# Substitutions in a minibinder against a Neurospora HNH nuclease domain-containing protein

The target is an HNH nuclease domain-containing protein from Neurospora, possibly a single domain of it.

Target sequence: MDLDLHDPDNDALTRFPIPQLAEDLSNYYAWQHALYFHLRYHGVFYFITGHEQSRWDLRWQCGDDDDGNPNPPTKHDRKNYQRRNMHAYAILFSKIGNIVPALLAAGWDGDKDSFGFRTDLLWNRVQELRQREQQDRDRDRDRAASHLGTNHSMSSRAISLTDDE

Starting binder sequence: SSSEEFEELIVSLEKYIEQLRFILYRAFDIMKKNAGNRKASNFLYKLILYVLEMIMEAEEEMEEVEEEAEEEEE

Folding the sequences together gives this model.
Amino acid sequence: MDLDLHDPDNDALTRFPIPQLAEDLSNYYAWQHALYFHLRYHGVFYFITGHEQSRWDLRWQCGDDDDGNPNPPTKHDRKNYQRRNMHAYAILFSKIGNIVPALLAAGWDGDKDSFGFRTDLLWNRVQELRQREQQDRDRDRDRAASHLGTNHSMSSRAISLTDDE
Amino acid sequence: SSSEEFEELIVSLEKYIEQLRFILYRAFDIMKKNAGNRKASNFLYKLILYVLEMIMEAEEEMEEVEEEAEEEEE
Repeated sequence: MDLDLHDPDNDALTRFPIPQLAEDLSNYYAWQHALYFHLRYHGVFYFITGHEQSRWDLRWQCGDDDDGNPNPPTKHDRKNYQRRNMHAYAILFSKIGNIVPALLAAGWDGDKDSFGFRTDLLWNRVQELRQREQQDRDRDRDRAASHLGTNHSMSSRAISLTDDE
Repeated sequence: SSSEEFEELIVSLEKYIEQLRFILYRAFDIMKKNAGNRKASNFLYKLILYVLEMIMEAEEEMEEVEEEAEEEEE
């Protein structure tokens, strides 16, 4: 068989490529929307939610299936879990390169366990970075509002970014 | 039909390996852009070694599948 290698984004069907996440997170929702679509298409979405890792941990630790019967994981089960995790990891990691230095500065060390690099924990770190960026903007706005209020003694609402009438 | 199943598995493994190579390319790019950042170097080195191990494991499996396909043709 003579098969050419394909761009993974195009293997899925789609004219809907995942953009690179901007360093300032300015395209976050466009990135997230496309990322979710691709993760669902490839059947690995539940690696960013942690559901797959939780089910694996229970099976590995307990050795039982959901019916309570002994069913320890095989070498094939481990390979399948690790490969599906790394599939999800590749989709996510390849599109966040611009923020990796910021993730590391915030304390992320890769979050590797004995079964691989944890895709769910990488996702959590991206969410934490997003939340901190929003909190910093809110704090800067609140500080500016407080300074204006202090200087004017009665300026309480600060400058609104929207001019609603 | 059995020949088609082995071929499909090999193609799947090749696709998986190519996906892992995208991690390597991204990791090298980040290392170049962050020369001197010890945290980045430590993380990326660990990631690169793990991904190379996963590639070698998948290549070994492809070799086993090819041997099984040859045995069934005999």

All structures and binding effects described here are computed, and none has been measured.

## Candidate 1: Asn34Phe

With Asn34Phe, predicted affinity falls. In the binder's loop, Asn34 only grazes target Pro101, whereas phenylalanine rests against it. Binder Lys39 gains contact with target Leu104, but binder Gln19 loses its hydrogen bond to target His87. The added packing apparently does not repay the cost of the substitution.

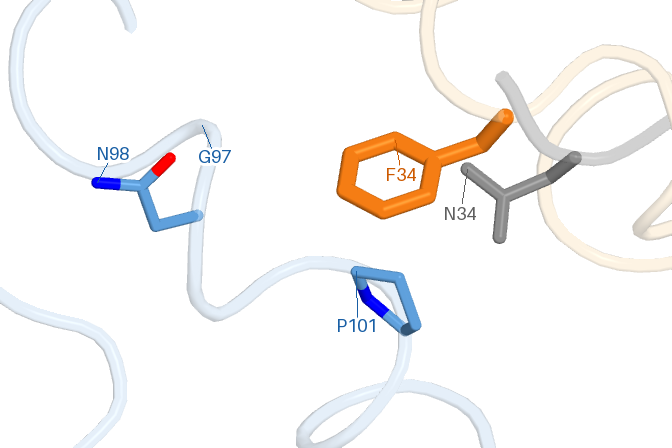
Asn34Phe beside target Gly97, Asn98 and Pro101, with the old side chain in gray, the new one in orange and target residues in blue. The close-ups each come from a single predicted structure, whose polar contacts are dashed; only those that persist from model to model count as bonds in the text.

## Candidate 2: Tyr16Glu

Tyr16Glu ranks worse than the parent sequence. Tyr16, in binder helix 1, lies against target Arg83; glutamate keeps that contact and adds a salt bridge. Elsewhere, some packing is gained, but binder Phe43 leaves target Leu104. A charge pair may be a poor replacement for the ring's broad surface.

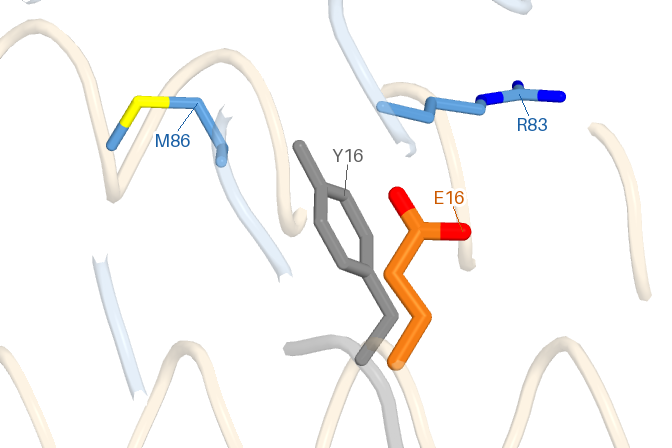
Tyr16Glu with target Arg83 and Met86.

## Candidate 3: Ala27Pro

Ala27Pro makes predicted binding much weaker. Alanine's faint contact with target Phe93 disappears, as do the links from binder Gln19 to target His87 and binder Phe43 to target Leu104. Proline cannot donate a backbone hydrogen bond and probably distorts helix 1.

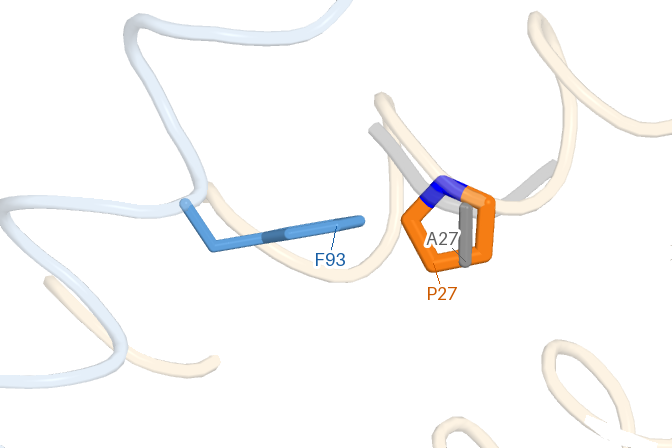
Ala27Pro near target Phe93.

## Candidate 4: Arg26Ala

With Arg26Ala, predicted affinity rises. In helix 1, arginine leans on target Phe93 and hydrogen-bonds to the backbone of target Ser94; alanine simply nestles against both. Binder Gln19 also loses its hydrogen bond to target His87. A small, helix-favoring side chain may fit well enough to outweigh both lost bonds. This candidate becomes the parent sequence.

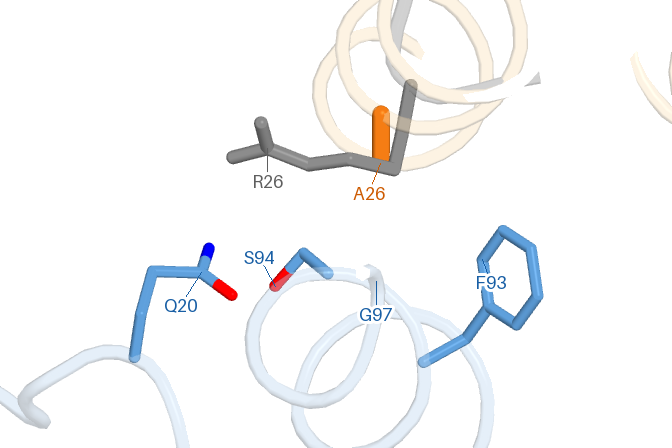
Arg26Ala with target Phe93, Ser94 and Gly97.

## Candidate 5: Leu9Ile/Lys15Leu/Gln19Tyr

Leu9Ile/Lys15Leu/Gln19Tyr ranks better. All three lie in helix 1. Position 9 has no lasting target contact in either form, and position 15 trades a light touch on target Asp9 for equally light ones on His6, Asp11 and His42.

Where Gln19 meets only target His87, tyrosine reaches target Leu13, His42, His87 and Ile91 and hydrogen-bonds to His42. A ring with a hydroxyl suits this partly greasy, partly polar patch, although its contribution is not isolated. Binder Phe22 also gains target Leu13, while binder Glu18 comes near the like-charged target Asp11. All three substitutions join Arg26Ala in the parent sequence.

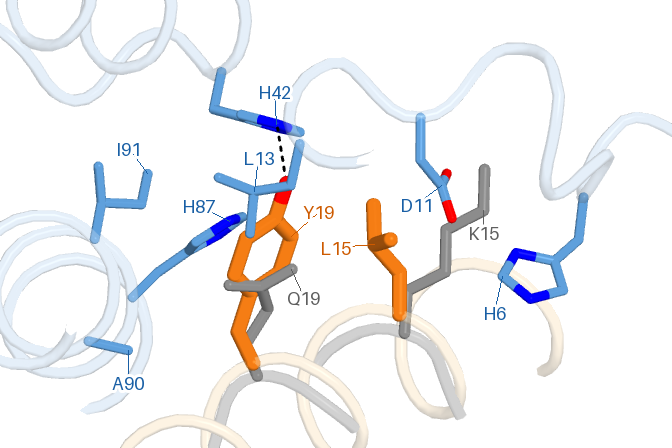
Gln19Tyr and Lys15Leu among target His6, Asp11, Leu13, His42, His87 and Ile91.

## Candidate 6: Tyr45Lys

Tyr45Lys leaves predicted affinity about the same. Neither side chain at this helix 2 position engages the target steadily, which probably explains the tolerance. The parent sequence keeps tyrosine.

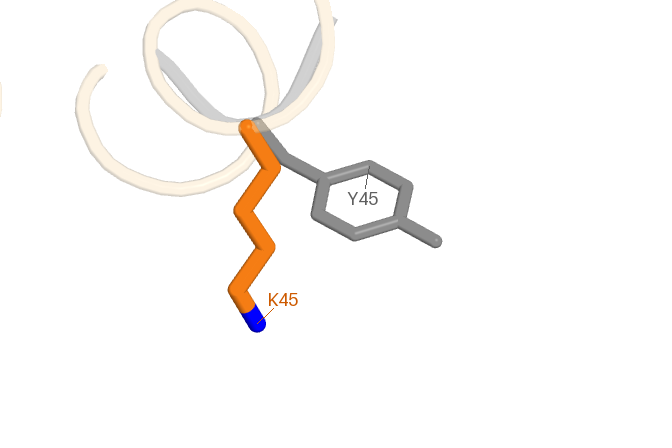
Tyr45Lys, with no target residue close enough to draw.

## Candidate 7: Ser12Asp

The predicted effect of Ser12Asp is neutral. This helix 1 position has no stable target partner before or after, so the new charge seems to matter little. It is not carried forward.

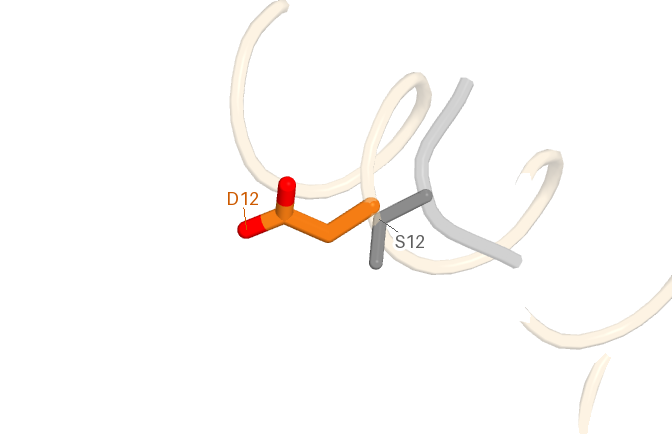
Ser12Asp, with no target residue within drawing range.

## Candidate 8: Glu8Gly/Ser12Asp/Ile23Val

Predicted binding is weaker with Glu8Gly/Ser12Asp/Ile23Val. In helix 1, positions 8 and 12 stay off the interface. Valine retains isoleucine's contacts with target Ala90 and Phe93 but, being shorter, may fill the space less well. Binder Tyr16 gains packing, while binder Glu61 loses its salt bridge to target Lys79. This candidate alone cannot assign the loss to one substitution.

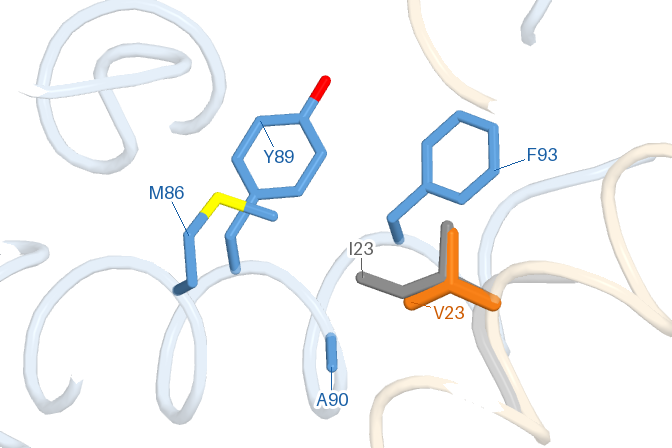
Ile23Val with target Met86, Tyr89, Ala90 and Phe93.

## Candidate 9: Ser12Asp/Ile30Thr/Asn34Phe

Ser12Asp/Ile30Thr/Asn34Phe has a negative predicted effect. Ile30, in helix 1, covers target Phe93, Gly97 and Val100; the smaller, polar threonine gives up Phe93. Phe34 settles against target Asn98 and Pro101, and Asp12 remains unengaged. Lost hydrophobic packing at position 30 may contribute, but Asn34Phe already ranks worse alone in the starting sequence.

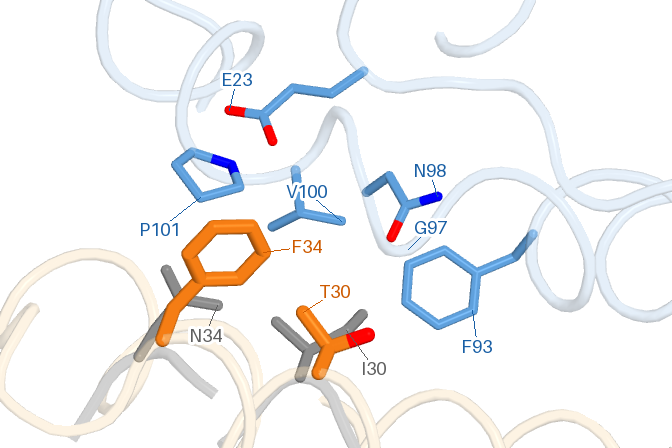
Ile30Thr and Asn34Phe beside target Phe93, Gly97, Asn98, Val100 and Pro101.

## Candidate 10: Leu13Phe/Phe22Leu/Val51Gln

Leu13Phe/Phe22Leu/Val51Gln ranks far worse. Binder Phe13 meets target Arg83 more fully than leucine does, but shrinking binder Phe22 removes its contact with the target's own Leu13. In helix 2, both valine and glutamine only skim target Met86. The lost ring and a polar group in a possibly buried position are both plausible costs.

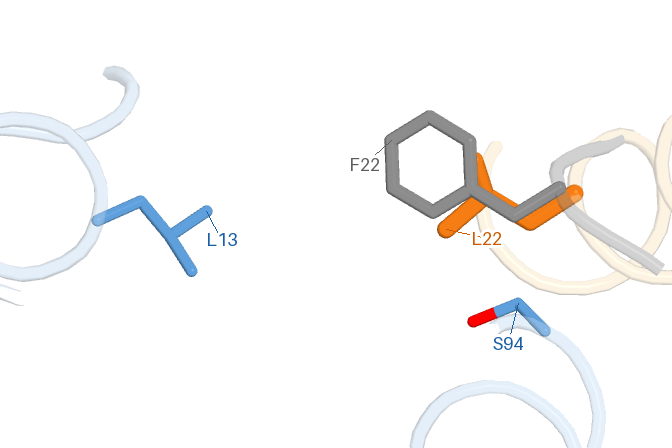
Phe22Leu with target Leu13 and Ser94.

## Candidate 11: Glu8Gly

Glu8Gly alone ranks about level with the parent sequence and is not kept. Neither residue holds a target contact. Since Ser12Asp is also neutral alone, Ile23Val becomes the likeliest cause of the loss in candidate 8, though a combined effect remains possible.

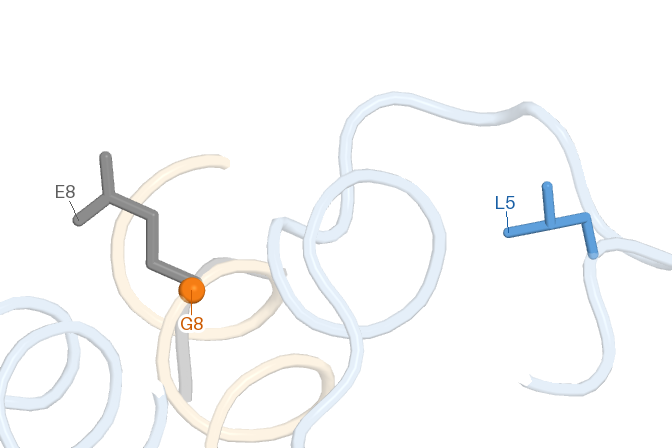
Glu8Gly near target Leu5.

## Candidate 12: Val11Thr/Ile30Phe/Ala40Tyr

Predicted affinity falls sharply with Val11Thr/Ile30Phe/Ala40Tyr. Binder position 11 stays clear of the target. Phe30 keeps target Val100 but loses Phe93 and Gly97. In helix 2, Tyr40 presses on target Pro101 and Leu104, where alanine only brushes Leu104, and neighboring binder Lys39 loses both its packing and its backbone hydrogen bond there. The two large rings may crowd this end of the interface.

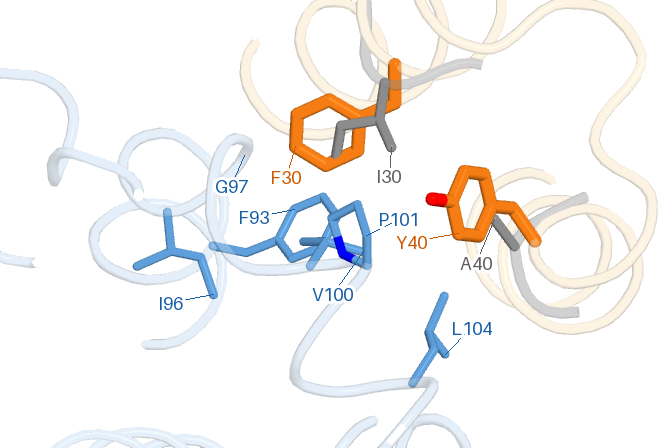
Ile30Phe and Ala40Tyr among target Phe93, Gly97, Val100, Pro101 and Leu104.

## Candidate 13: Asn34Phe

Asn34Phe, now on the current parent sequence, again ranks worse. A glancing contact with target Pro101 becomes fuller packing, and nothing is lost elsewhere. The contacts do not explain the result.

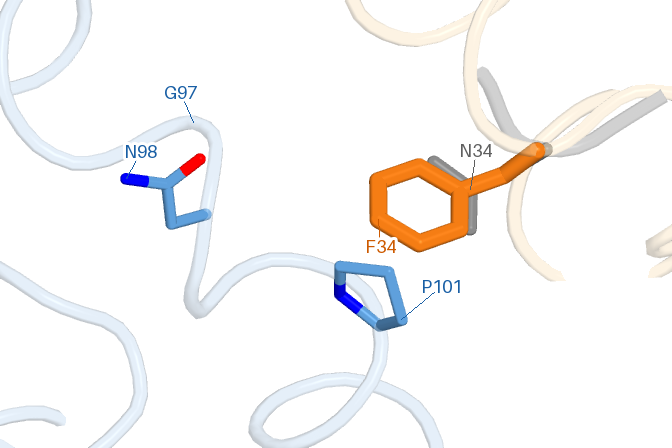
Asn34Phe with target Gly97, Asn98 and Pro101.

## Candidate 14: Ala27Trp/Ile30Gly/Asn34Asp

The predicted effect of Ala27Trp/Ile30Gly/Asn34Asp is strongly negative. Trp27 finds no steady target partner, and Gly30 abandons target Phe93 and Val100, scarcely reaching Gly97. Asp34 lies against target Pro101. The binder shifts, and its Tyr19 loses target His42 and Ile91. Added bulk at position 27 and a missing side chain at 30 may together unseat helix 1.

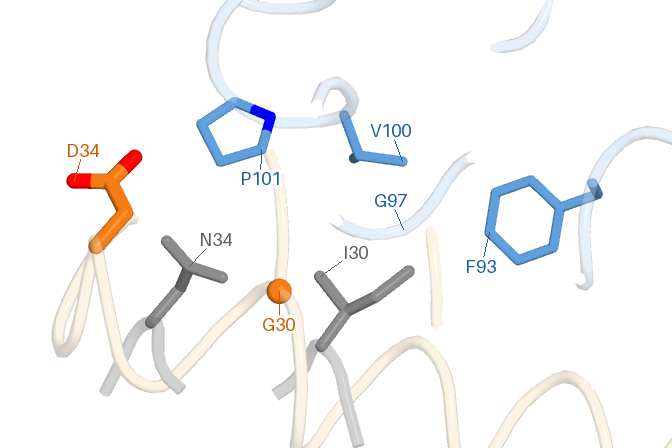
Ile30Gly and Asn34Asp beside target Phe93, Gly97, Val100 and Pro101.

## Candidate 15: Leu47Gly

Leu47Gly weakens predicted binding. From helix 2, leucine sits against target Phe93 and Phe117, whereas glycine makes only marginal contact with target Ser114 and Phe115. The binder repositions, and its Tyr19 loses packing with target Leu13 and His42. Glycine probably leaves a hydrophobic gap and may also loosen the helix.

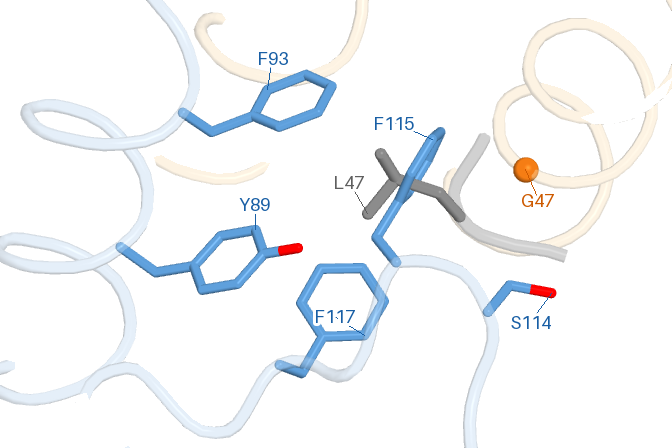
Leu47Gly with target Phe93, Ser114, Phe115 and Phe117.

## Candidate 16: Leu15Phe/Phe22Trp/Ile23Ser

With Leu15Phe/Phe22Trp/Ile23Ser, predicted affinity falls. Phe15 makes fuller contact than leucine, meeting target Asp11, Leu13 and His42, but Trp22 loses target Leu13. Ser23 hydrogen-bonds to the backbone of target Ala90 while giving up Phe93. Binder Tyr19 loses its bond to target His42 and its packing on His87. These losses appear to outweigh the gains, with no single cause isolated.

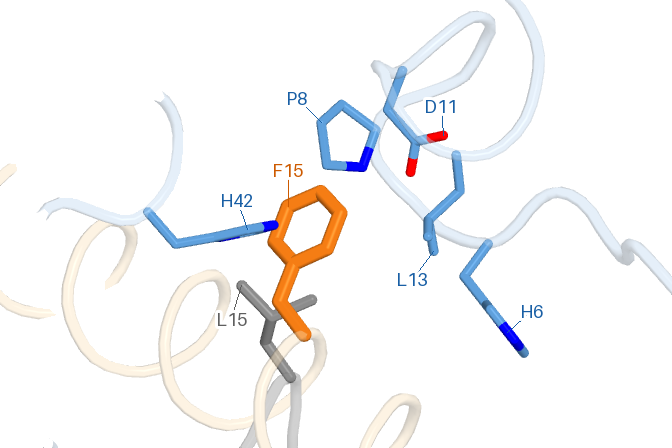
Leu15Phe among target His6, Pro8, Asp11, Leu13 and His42.

## Candidate 17: Val51Asp

Val51Asp ranks far worse. Both side chains hardly reach target Met86, so direct contacts do not account for the drop, although binder Lys39 loses packing on target Leu104. Valine may support the core between the binder's helices, where a charge would be costly. That inference also fits the polar Val51Gln in candidate 10.

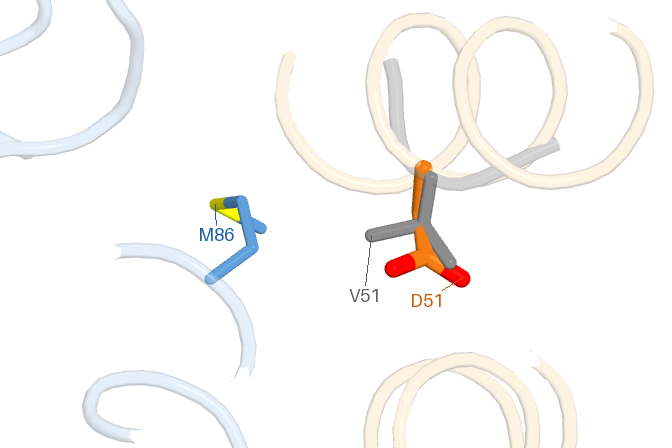
Val51Asp near target Met86.

## Candidate 18: Phe22Pro/Leu47Met/Glu61Trp

Phe22Pro/Leu47Met/Glu61Trp gives weaker predicted binding. Pro22 loses target Leu13 and may bend helix 1. Met47 keeps target Phe93 and Phe117 and adds Tyr89. In helix 2, Trp61 exchanges salt bridges with target Lys79 and Arg83 for packing against Lys75 and Lys79. The binder moves, breaking its Tyr19 hydrogen bond to target His42. The proline and the lost charge pairs are both plausible causes.

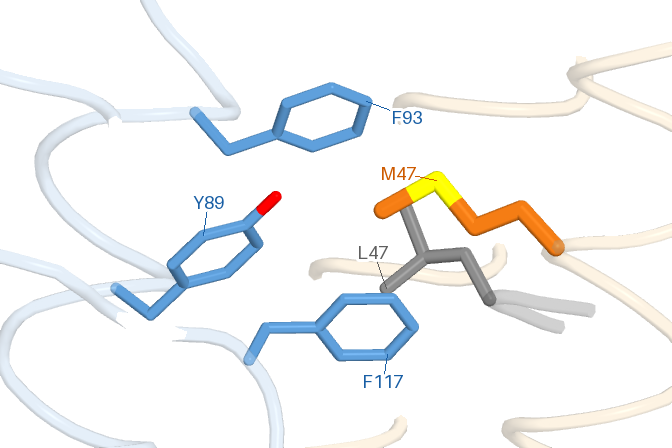
Leu47Met with target Tyr89, Phe93 and Phe117.

## Candidate 19: Glu18Gln

Predicted affinity is essentially unchanged by Glu18Gln. The substitution removes a helix 1 negative charge near target Asp11, and glutamine forms no lasting contact. Any repulsion there seems minor, and the parent sequence keeps glutamate.

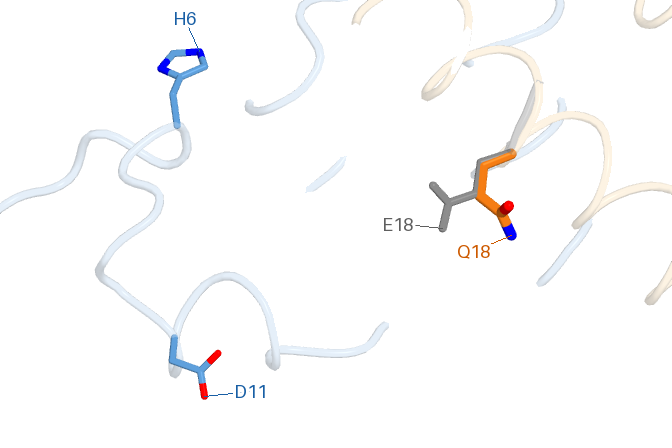
Glu18Gln beside target His6 and Asp11.

## Final sequence: Leu9Ile/Lys15Leu/Gln19Tyr/Arg26Ala

Candidate 5, which includes Arg26Ala, is the best overall. It ranks far better than the starting binder, and its interface is predicted with confidence.

Final sequence: SSSEEFEEIIVSLELYIEYLRFILYAAFDIMKKNAGNRKASNFLYKLILYVLEMIMEAEEEMEEVEEEAEEEEE

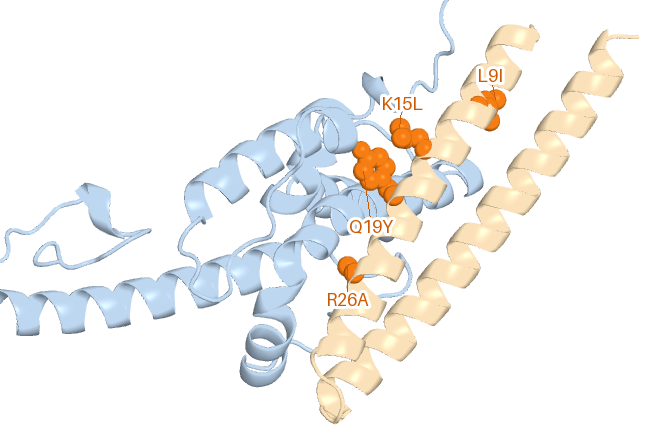
The final complex, with the target in pale blue, the binder in pale orange and side chains that differ from the start as orange spheres.

## What this target wants from a binder

The predictions favor hydrophobic packing around target Phe93, supplied by binder Ile23, a small Ala26 and Ile30 in helix 1, and Phe43 and Leu47 in helix 2. Binder Phe43 also reaches target Leu104, Trp108 and Phe117, while binder Tyr50 covers target Met86 and the loop around Gly116. Neither aromatic is substituted, so their importance is inferred from structure alone.

Around this center, the models favor binder Tyr19 at target His42 and His87, Phe22 against target Leu13, and Tyr16 over glutamate against target Arg83. At the edges, an acidic binder Glu61 pairs with target Lys79 and Arg83, and binder Lys39 hydrogen-bonds to the backbone of target Leu104.

In the binder, the predictions disfavor proline at 27, phenylalanine at 34, glycine at 47 and aspartate at 51. With less certainty, because the substitutions come in groups, they also disfavor shrinking Ile23, replacing Phe22 or Ile30, and adding bulk at 27 or 40. The single substitutions at 8, 12, 18 and 45 are tolerated but bring no predicted gain.